# Exploring minibinder mutations against Sjogrens syndrome scleroderma autoantigen 1

The target is Sjogrens syndrome scleroderma autoantigen 1 from Methanococcales.

Target sequence: MDPIKITSEELLKGAKMLSKHCEKCGFPLFEKDGKIYCAICNKSNLEDSHKLDKNDIIDKKIDYLLEKLKNENEISRIKEIGEAIAILIKIKKELY

Starting binder: NDVKKYFYEFLKILKEIVRKQKLSKEEQEAIVELVVKLAASIFPEIAEKAEDYFEKFEGGGELSAEEFLEAFIEIVEERIKQ

Computed backbone of the complex, before any changes:
Amino acid sequence: MDPIKITSEELLKGAKMLSKHCEKCGFPLFEKDGKIYCAICNKSNLEDSHKLDKNDIIDKKIDYLLEKLKNENEISRIKEIGEAIAILIKIKKELY
Amino acid sequence: NDVKKYFYEFLKILKEIVRKQKLSKEEQEAIVELVVKLAASIFPEIAEKAEDYFEKFEGGGELSAEEFLEAFIEIVEERIKQ
């Protein structure tokens, strides 16, 4: 990644470069629309990627459970799968 | 909305299970109860409607399990469009 190119892109979007630095990568933090973020970690999506990775994992698990449910014919298994899906859906709701 | 979409897919799969599989009356009741429980947990705003449809299924026999699921799918579809 080219730090100069990333910084230029953020400034063109109207972001403000802060004097504070990202704890993970050491790159200057940016502020836009009241959100403070790291452009390197945001491009690699380290913090949004952490949220997106959690959401992506949750989405993949829900998709897996839905697919597994299609082939279930035991009520106890259907109930377990349904309850697991509901827990994951509720987690998605609470995260956003 | 991903939340509504996932619950919609869940209901469609349960409807296919009820339609395709030879479920006992108790098994059909268990599926309907599961749907009501999960709907109330995920979507409190439709919990009253969910209980109303459950009463038509359980108390009056007005709805079969498949008809209950069809009615619930329609409710969720309308919510997705909003």

Every structure and binding outcome here comes from computation, not measurement.

## Y6W, L34F and F43V

Binder Y6, in helix 1, hydrogen-bonds to target D59 and touches I62, L66, I89 and K92. Binder L34, in helix 2, meets target I78 and K79, while loop residue F43 has no lasting contact. Is there room for larger aromatics at 6 and 34?

Result: The calculation strongly disfavors this mutant and cannot place it reliably. Crowding is plausible, but no single mutation can be blamed.

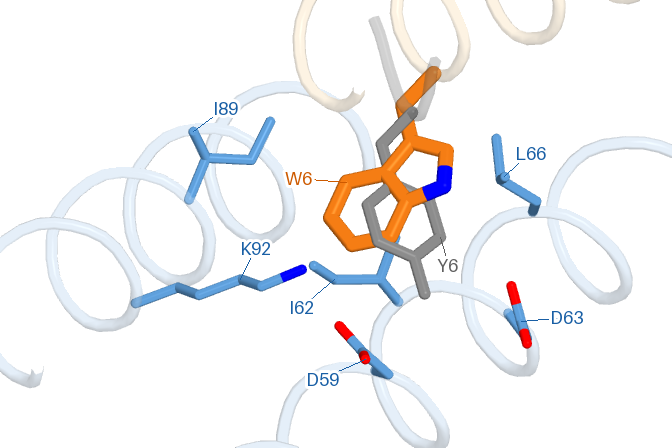
Y6W near target D59, I62, L66 and I89, with the old side chain gray, the new one orange and target residues blue. In every panel, a dashed line is a polar contact in that particular model; a bond that most other predictions lack is treated as absent in the text.

## Q21F, L34H and L38S

The binder's loop residue Q21 hydrogen-bonds to the backbone of target E72, and its L34 and L38 cover target I78, K79, G82 and A86. What follows when the loop turns greasier and helix 2 more polar?

Result: Predicted binding is far weaker, with no dependable pose. Both mutants so far replace L34, hinting that this leucine matters.

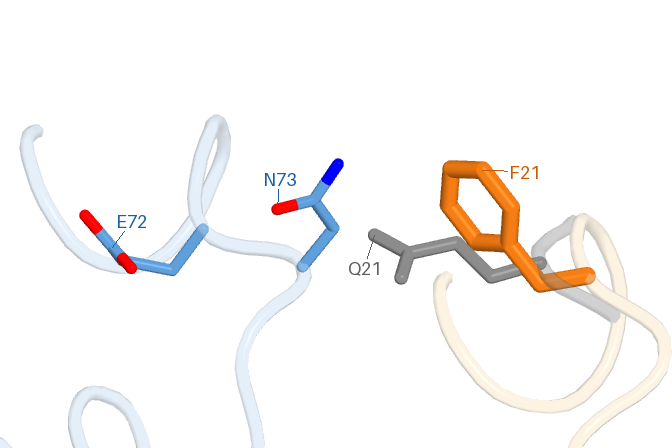
Q21F, overlaid on the earlier pose, beside target E72 and N73.

## F10Q, L38K and S41T

Binder F10 lies against target L69 and G82, binder L38 against G82 and A86, and binder S41 hydrogen-bonds to target K90. Can polar side chains serve here?

Result: The modelled interface deteriorates sharply, leaving the binder's position uncertain. Burying an amide and a charge against a nonpolar surface is probably costly.

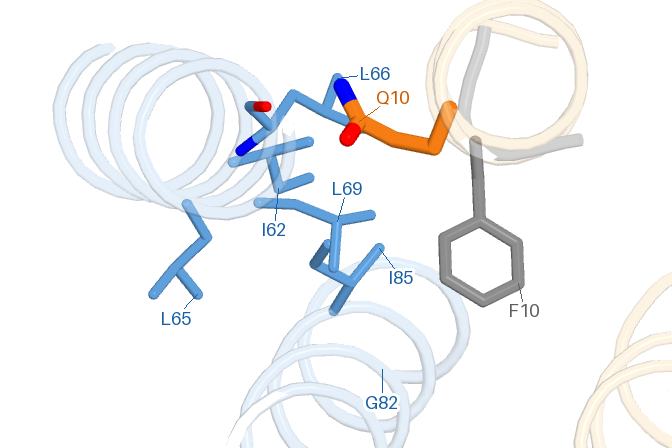
F10Q, overlaid on the earlier pose, near target L66, L69, G82 and I85.

## I13S, E27F and I42Q

Binder I13 touches target L66, L69 and K70, and binder E27 touches target I75. Binder I42 rests on target A86 and I89. Does a new phenylalanine make up for two isoleucines?

Result: These mutations are predicted to weaken binding greatly, and no convincing complex forms. Lost hydrophobic contact at 13 and 42 is a likely cause.

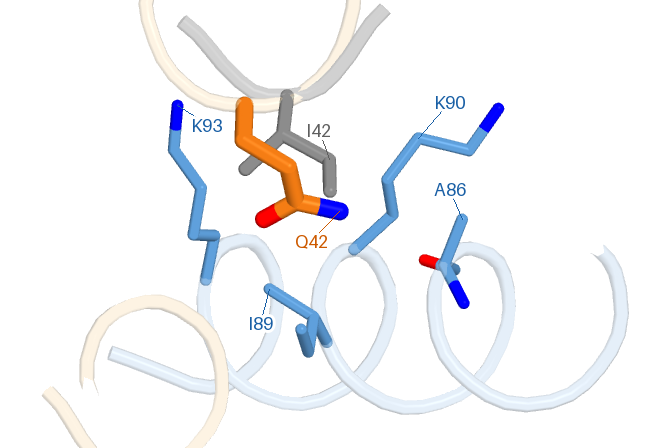
I42Q, overlaid on the earlier pose, near target A86, I89, K90 and K93.

## V3M, L38S and S41Q

Binder V3 contacts target I89 and K93, while binder L38 covers target G82 and A86, and S41 bonds to target K90. How much rests on these contacts?

Result: Predicted binding is about the same, so the start remains the current lead. M3 also reaches target K92, while S38 and Q41 only graze the target. Binder F10 and L34 pick up contacts that may compensate. L38S evidently need not disrupt the complex.

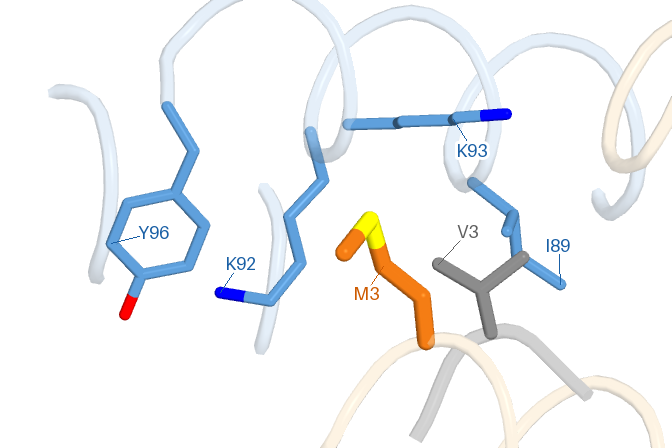
V3M beside target I89, K92 and K93.

## V3N, L14I and Q21R

Binder V3 meets target I89 and K93, binder L14 skims target L69 and I78, and binder Q21 bonds to target E72's backbone. What do these replacements bring?

Result: The modelled interaction is essentially unchanged, and the mutant is set aside. N3 keeps valine's contacts, I14 settles against target L69, and R21 adds a bond to target N73's backbone. Extra contacts do not guarantee a gain.

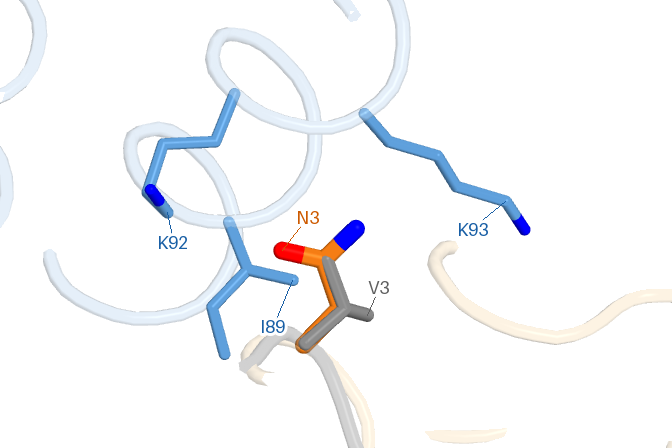
V3N beside target I89, K92 and K93.

## V3A, F7K and P44L

Binder V3 touches target I89 and K93. Binder F7 only brushes target I89, as P44 in helix 3 does K93. How do these peripheral changes fare?

Result: Predicted binding is much weaker, without a trustworthy pose. Such light contacts hardly explain it, though F7 or P44 may support the binder's fold.

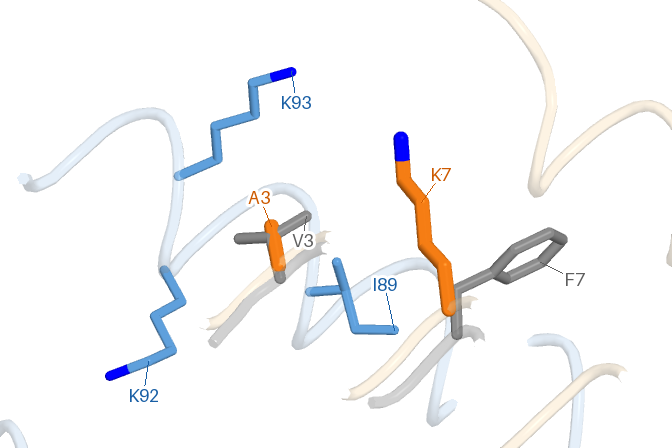
F7K and V3A near target I89, K92 and K93.

## V3A, K20R and Y53L

Binder V3, against target I89 and K93, again shrinks. Neither K20, ending helix 1, nor Y53 in helix 3 steadily touches the target. What does this combination do?

Result: The calculation favors it, and all three mutations enter the current lead. R20 hydrogen-bonds to target N73 and the backbones of K70 and E72, while binder Q21 gives up its E72 bond. A3 retains only target K93, and L53 stays off the interface. Arginine's multiple donors plausibly drive the gain, though their effect is not isolated.

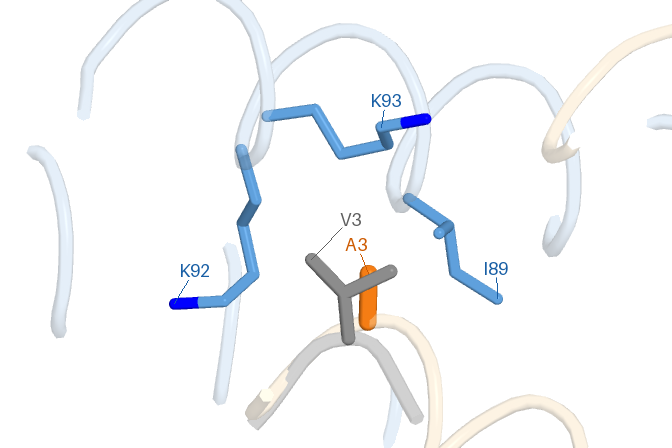
V3A beside target I89, K92 and K93.

## Q21E, A30V and I31K

Binder Q21 now bonds to target N73. In helix 2, I31 rests on target I75 and A30 grazes it. Does this region accept new charges?

Result: The modelled interaction gets far weaker, and the pose becomes unreliable. K31 may suit target I75 poorly, and E21 cannot donate hydrogen bonds as glutamine does.

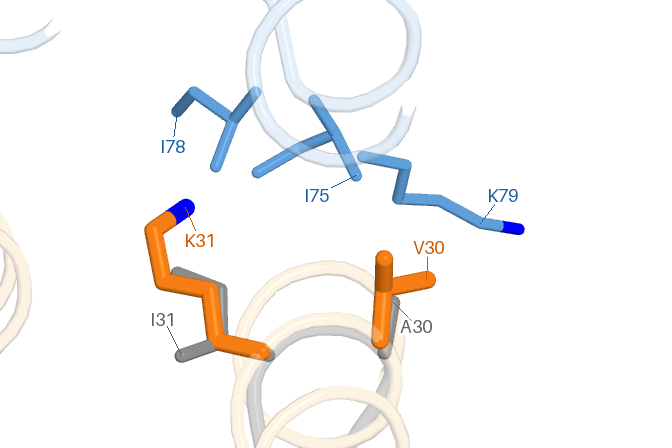
I31K and A30V, overlaid on the earlier pose, near target I75, I78 and K79.

## D2E, A3L and I13V

Binder D2 and A3 touch target K92 and K93 respectively, and binder I13 spans target L66, L69 and K70. What comes of lengthening the first two and shortening the third?

Result: Predicted binding is weaker. L3 adds target I89 and K92, but binder V13 and Y6 both lose target L66, and E2 approaches the similarly charged target D59. Looser packing and repulsion could both contribute.

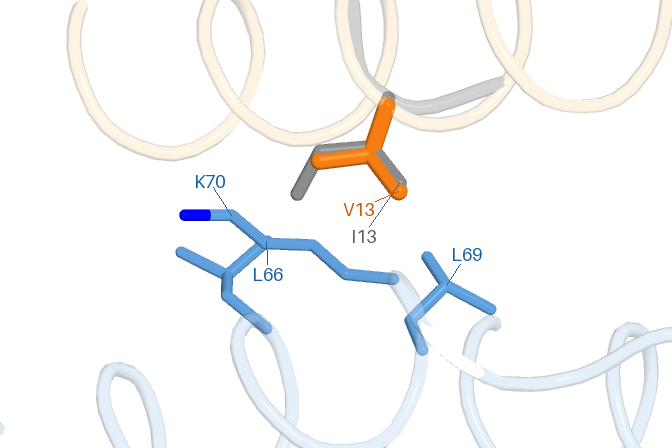
I13V beside target L66, L69 and K70.

## I13S, L14H and L38I

Binder I13 covers target L66, L69 and K70, with L14 at the fringe of that patch. Binder L38 meets target G82, E83 and A86. Can helix 1 become more polar?

Result: The mutant is heavily disfavored by the calculation, which finds no reliable placement. Every mutant that shrinks I13 has lost ground, suggesting its bulk matters, although other mutations always accompany it.

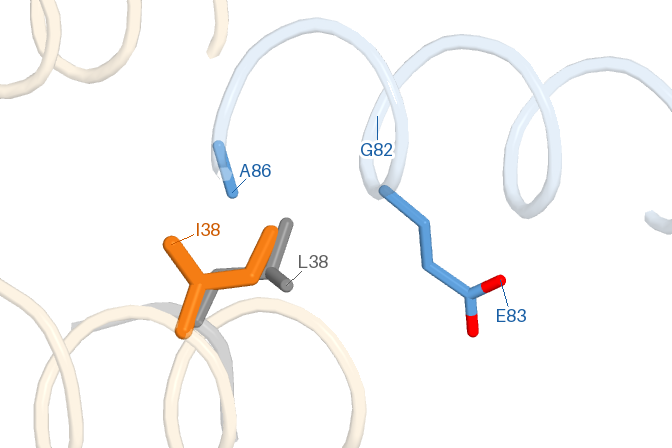
L38I, overlaid on the earlier pose, near target G82, E83 and A86.

## L23Y, I46L and E55R

The binder's loop residue L23 lightly brushes target I75. I46 and E55, in helix 3, have no regular target contact. Do changes so far from the center register?

Result: The modelled interface improves, and all three mutations join the current lead. Y23 lies against target I75 and hydrogen-bonds to N73's backbone, a pairing that suits a ring bearing a hydroxyl. L46 and R55 remain clear of the target, making Y23 the likeliest contributor, though indirect effects are possible.

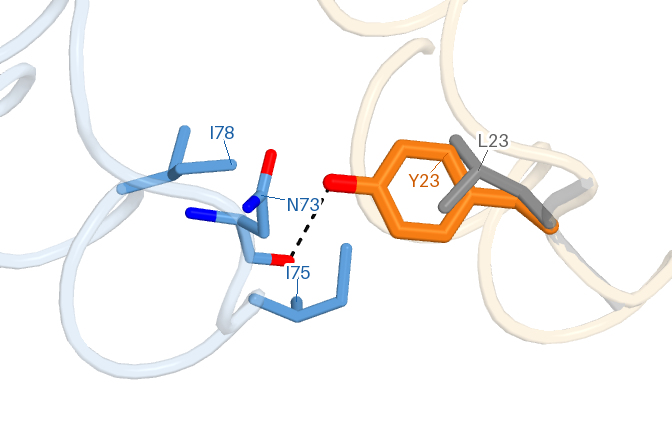
L23Y beside target N73, I75 and I78.

## K4E, A30I and I42L

Binder K4 has no steady partner, and A30 skims target I75. Binder I42 touches target A86, I89 and K90, its backbone bonding to K93. What does a charge reversal plus two hydrophobic swaps do?

Result: Predicted binding holds level, and the current lead stays. L42 preserves isoleucine's contacts and E4 makes none. I30 reaches target I75 and K79, but binder L34 loses target I78, perhaps cancelling the benefit.

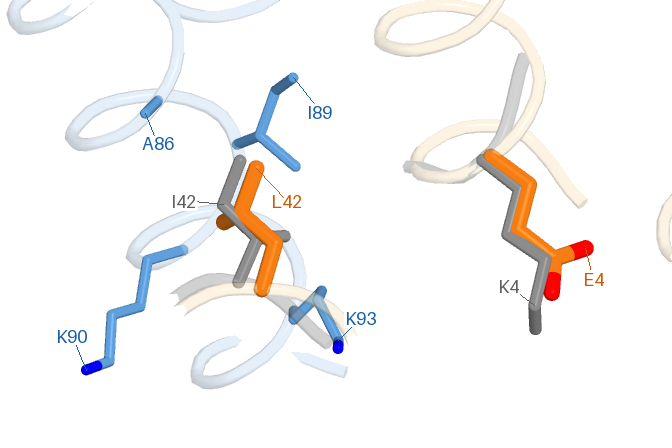
I42L and K4E, with target A86, I89, K90 and K93.

## Q21N, A30I and I80M

Binder Q21 bonds to target N73, A30 grazes target I75, and I80 in helix 4 lies outside the interface. Can a shorter amide reach its partner?

Result: The modelled interaction changes little, so nothing is carried forward. N21 keeps the bond, and M80 makes no steady contact. Again I30 meets target I75 while binder L34 loses I78, suggesting a trade.

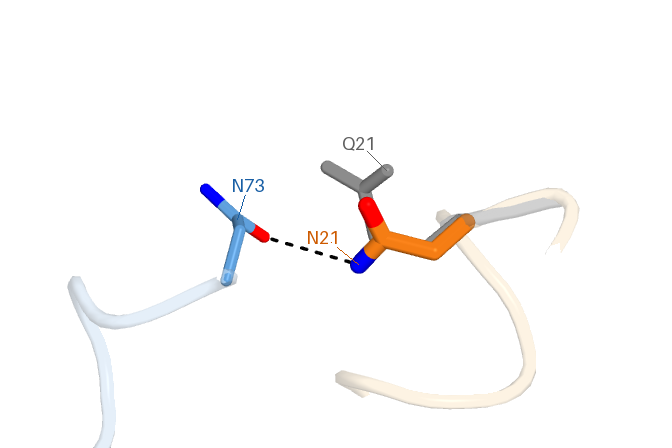
Q21N beside target N73.

## A3Y, Y6L and S41G

Binder A3 touches target K93. Binder Y6 bonds to target D59 amid several hydrophobic contacts, and binder S41 bonds to target K90. Are these hydroxyls needed?

Result: Predicted binding is comparable, and the current lead is retained. Both hydrogen bonds disappear, but L6 still meets target I62, I89 and K92. Binder Y3 and F7 gain target I89, and F10 gains I85, which may offset the losses.

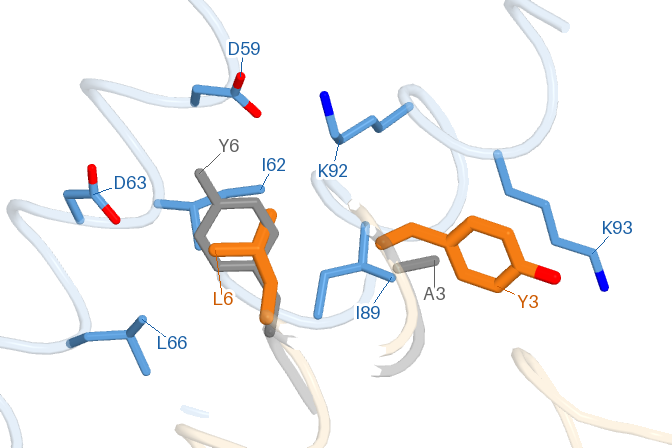
Y6L and A3Y near target D59, I62, I89, K92 and K93.

## Y23M, E27W and I42K

Binder Y23 bonds to target N73 and, like binder E27, touches I75. Binder I42 covers target A86, I89 and K90. How does the complex respond?

Result: The modelled interface deteriorates severely, with no credible pose. Methionine lacks tyrosine's hydroxyl, tryptophan may crowd target I75, and K42 would sit near target K90 and K93. Any could be responsible.

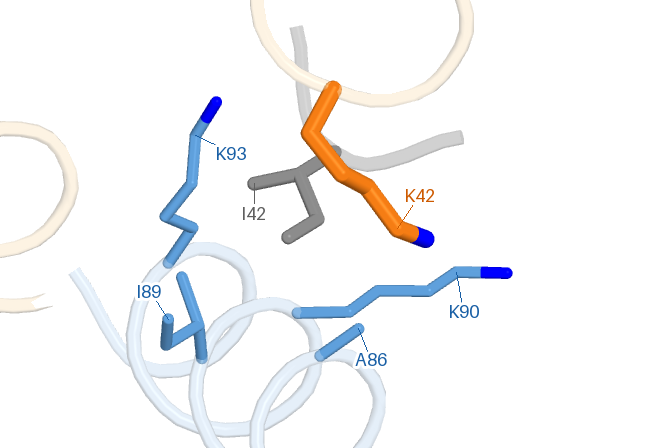
I42K, overlaid on the earlier pose, near target A86, I89, K90 and K93.

## The overall best design

The best design combines V3A, K20R and Y53L with L23Y, I46L and E55R. Its predicted binding is far stronger than the start's, and its interface is modelled with confidence.

Final binder: NDAKKYFYEFLKILKEIVRRQKYSKEEQEAIVELVVKLAASIFPELAEKAEDLFRKFEGGGELSAEEFLEAFIEIVEERIKQ

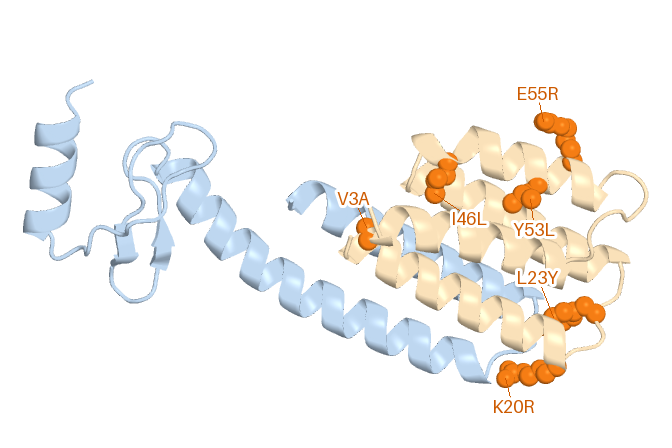
The final complex, with the target pale blue, the binder pale orange and side chains that differ from the start as orange spheres.

## What this target wants

The predictions favor hydrophobic side chains on binder helices 1 and 2. F10, I13, I17, I31 and L34 cover target L66, L69, I75, I78 and G82, while Y6, L38 and I42 extend the patch across I62, A86 and I89. Leucine is tolerated at 6 and 42.

Around the target's E72–N73 loop, the predictions favor hydrogen-bond donors: arginine at binder 20, an amide at 21 and tyrosine at 23. Binder D2 and K37 form salt bridges with target K92 and E83. Positions 3 and 41 accept varied side chains.

Since mutations always come in groups, the cautions are inferences. The calculations argue against shrinking I13, placing polar or charged side chains at binder 7, 10, 31 or 42, and putting aromatic rings at 27 or 34.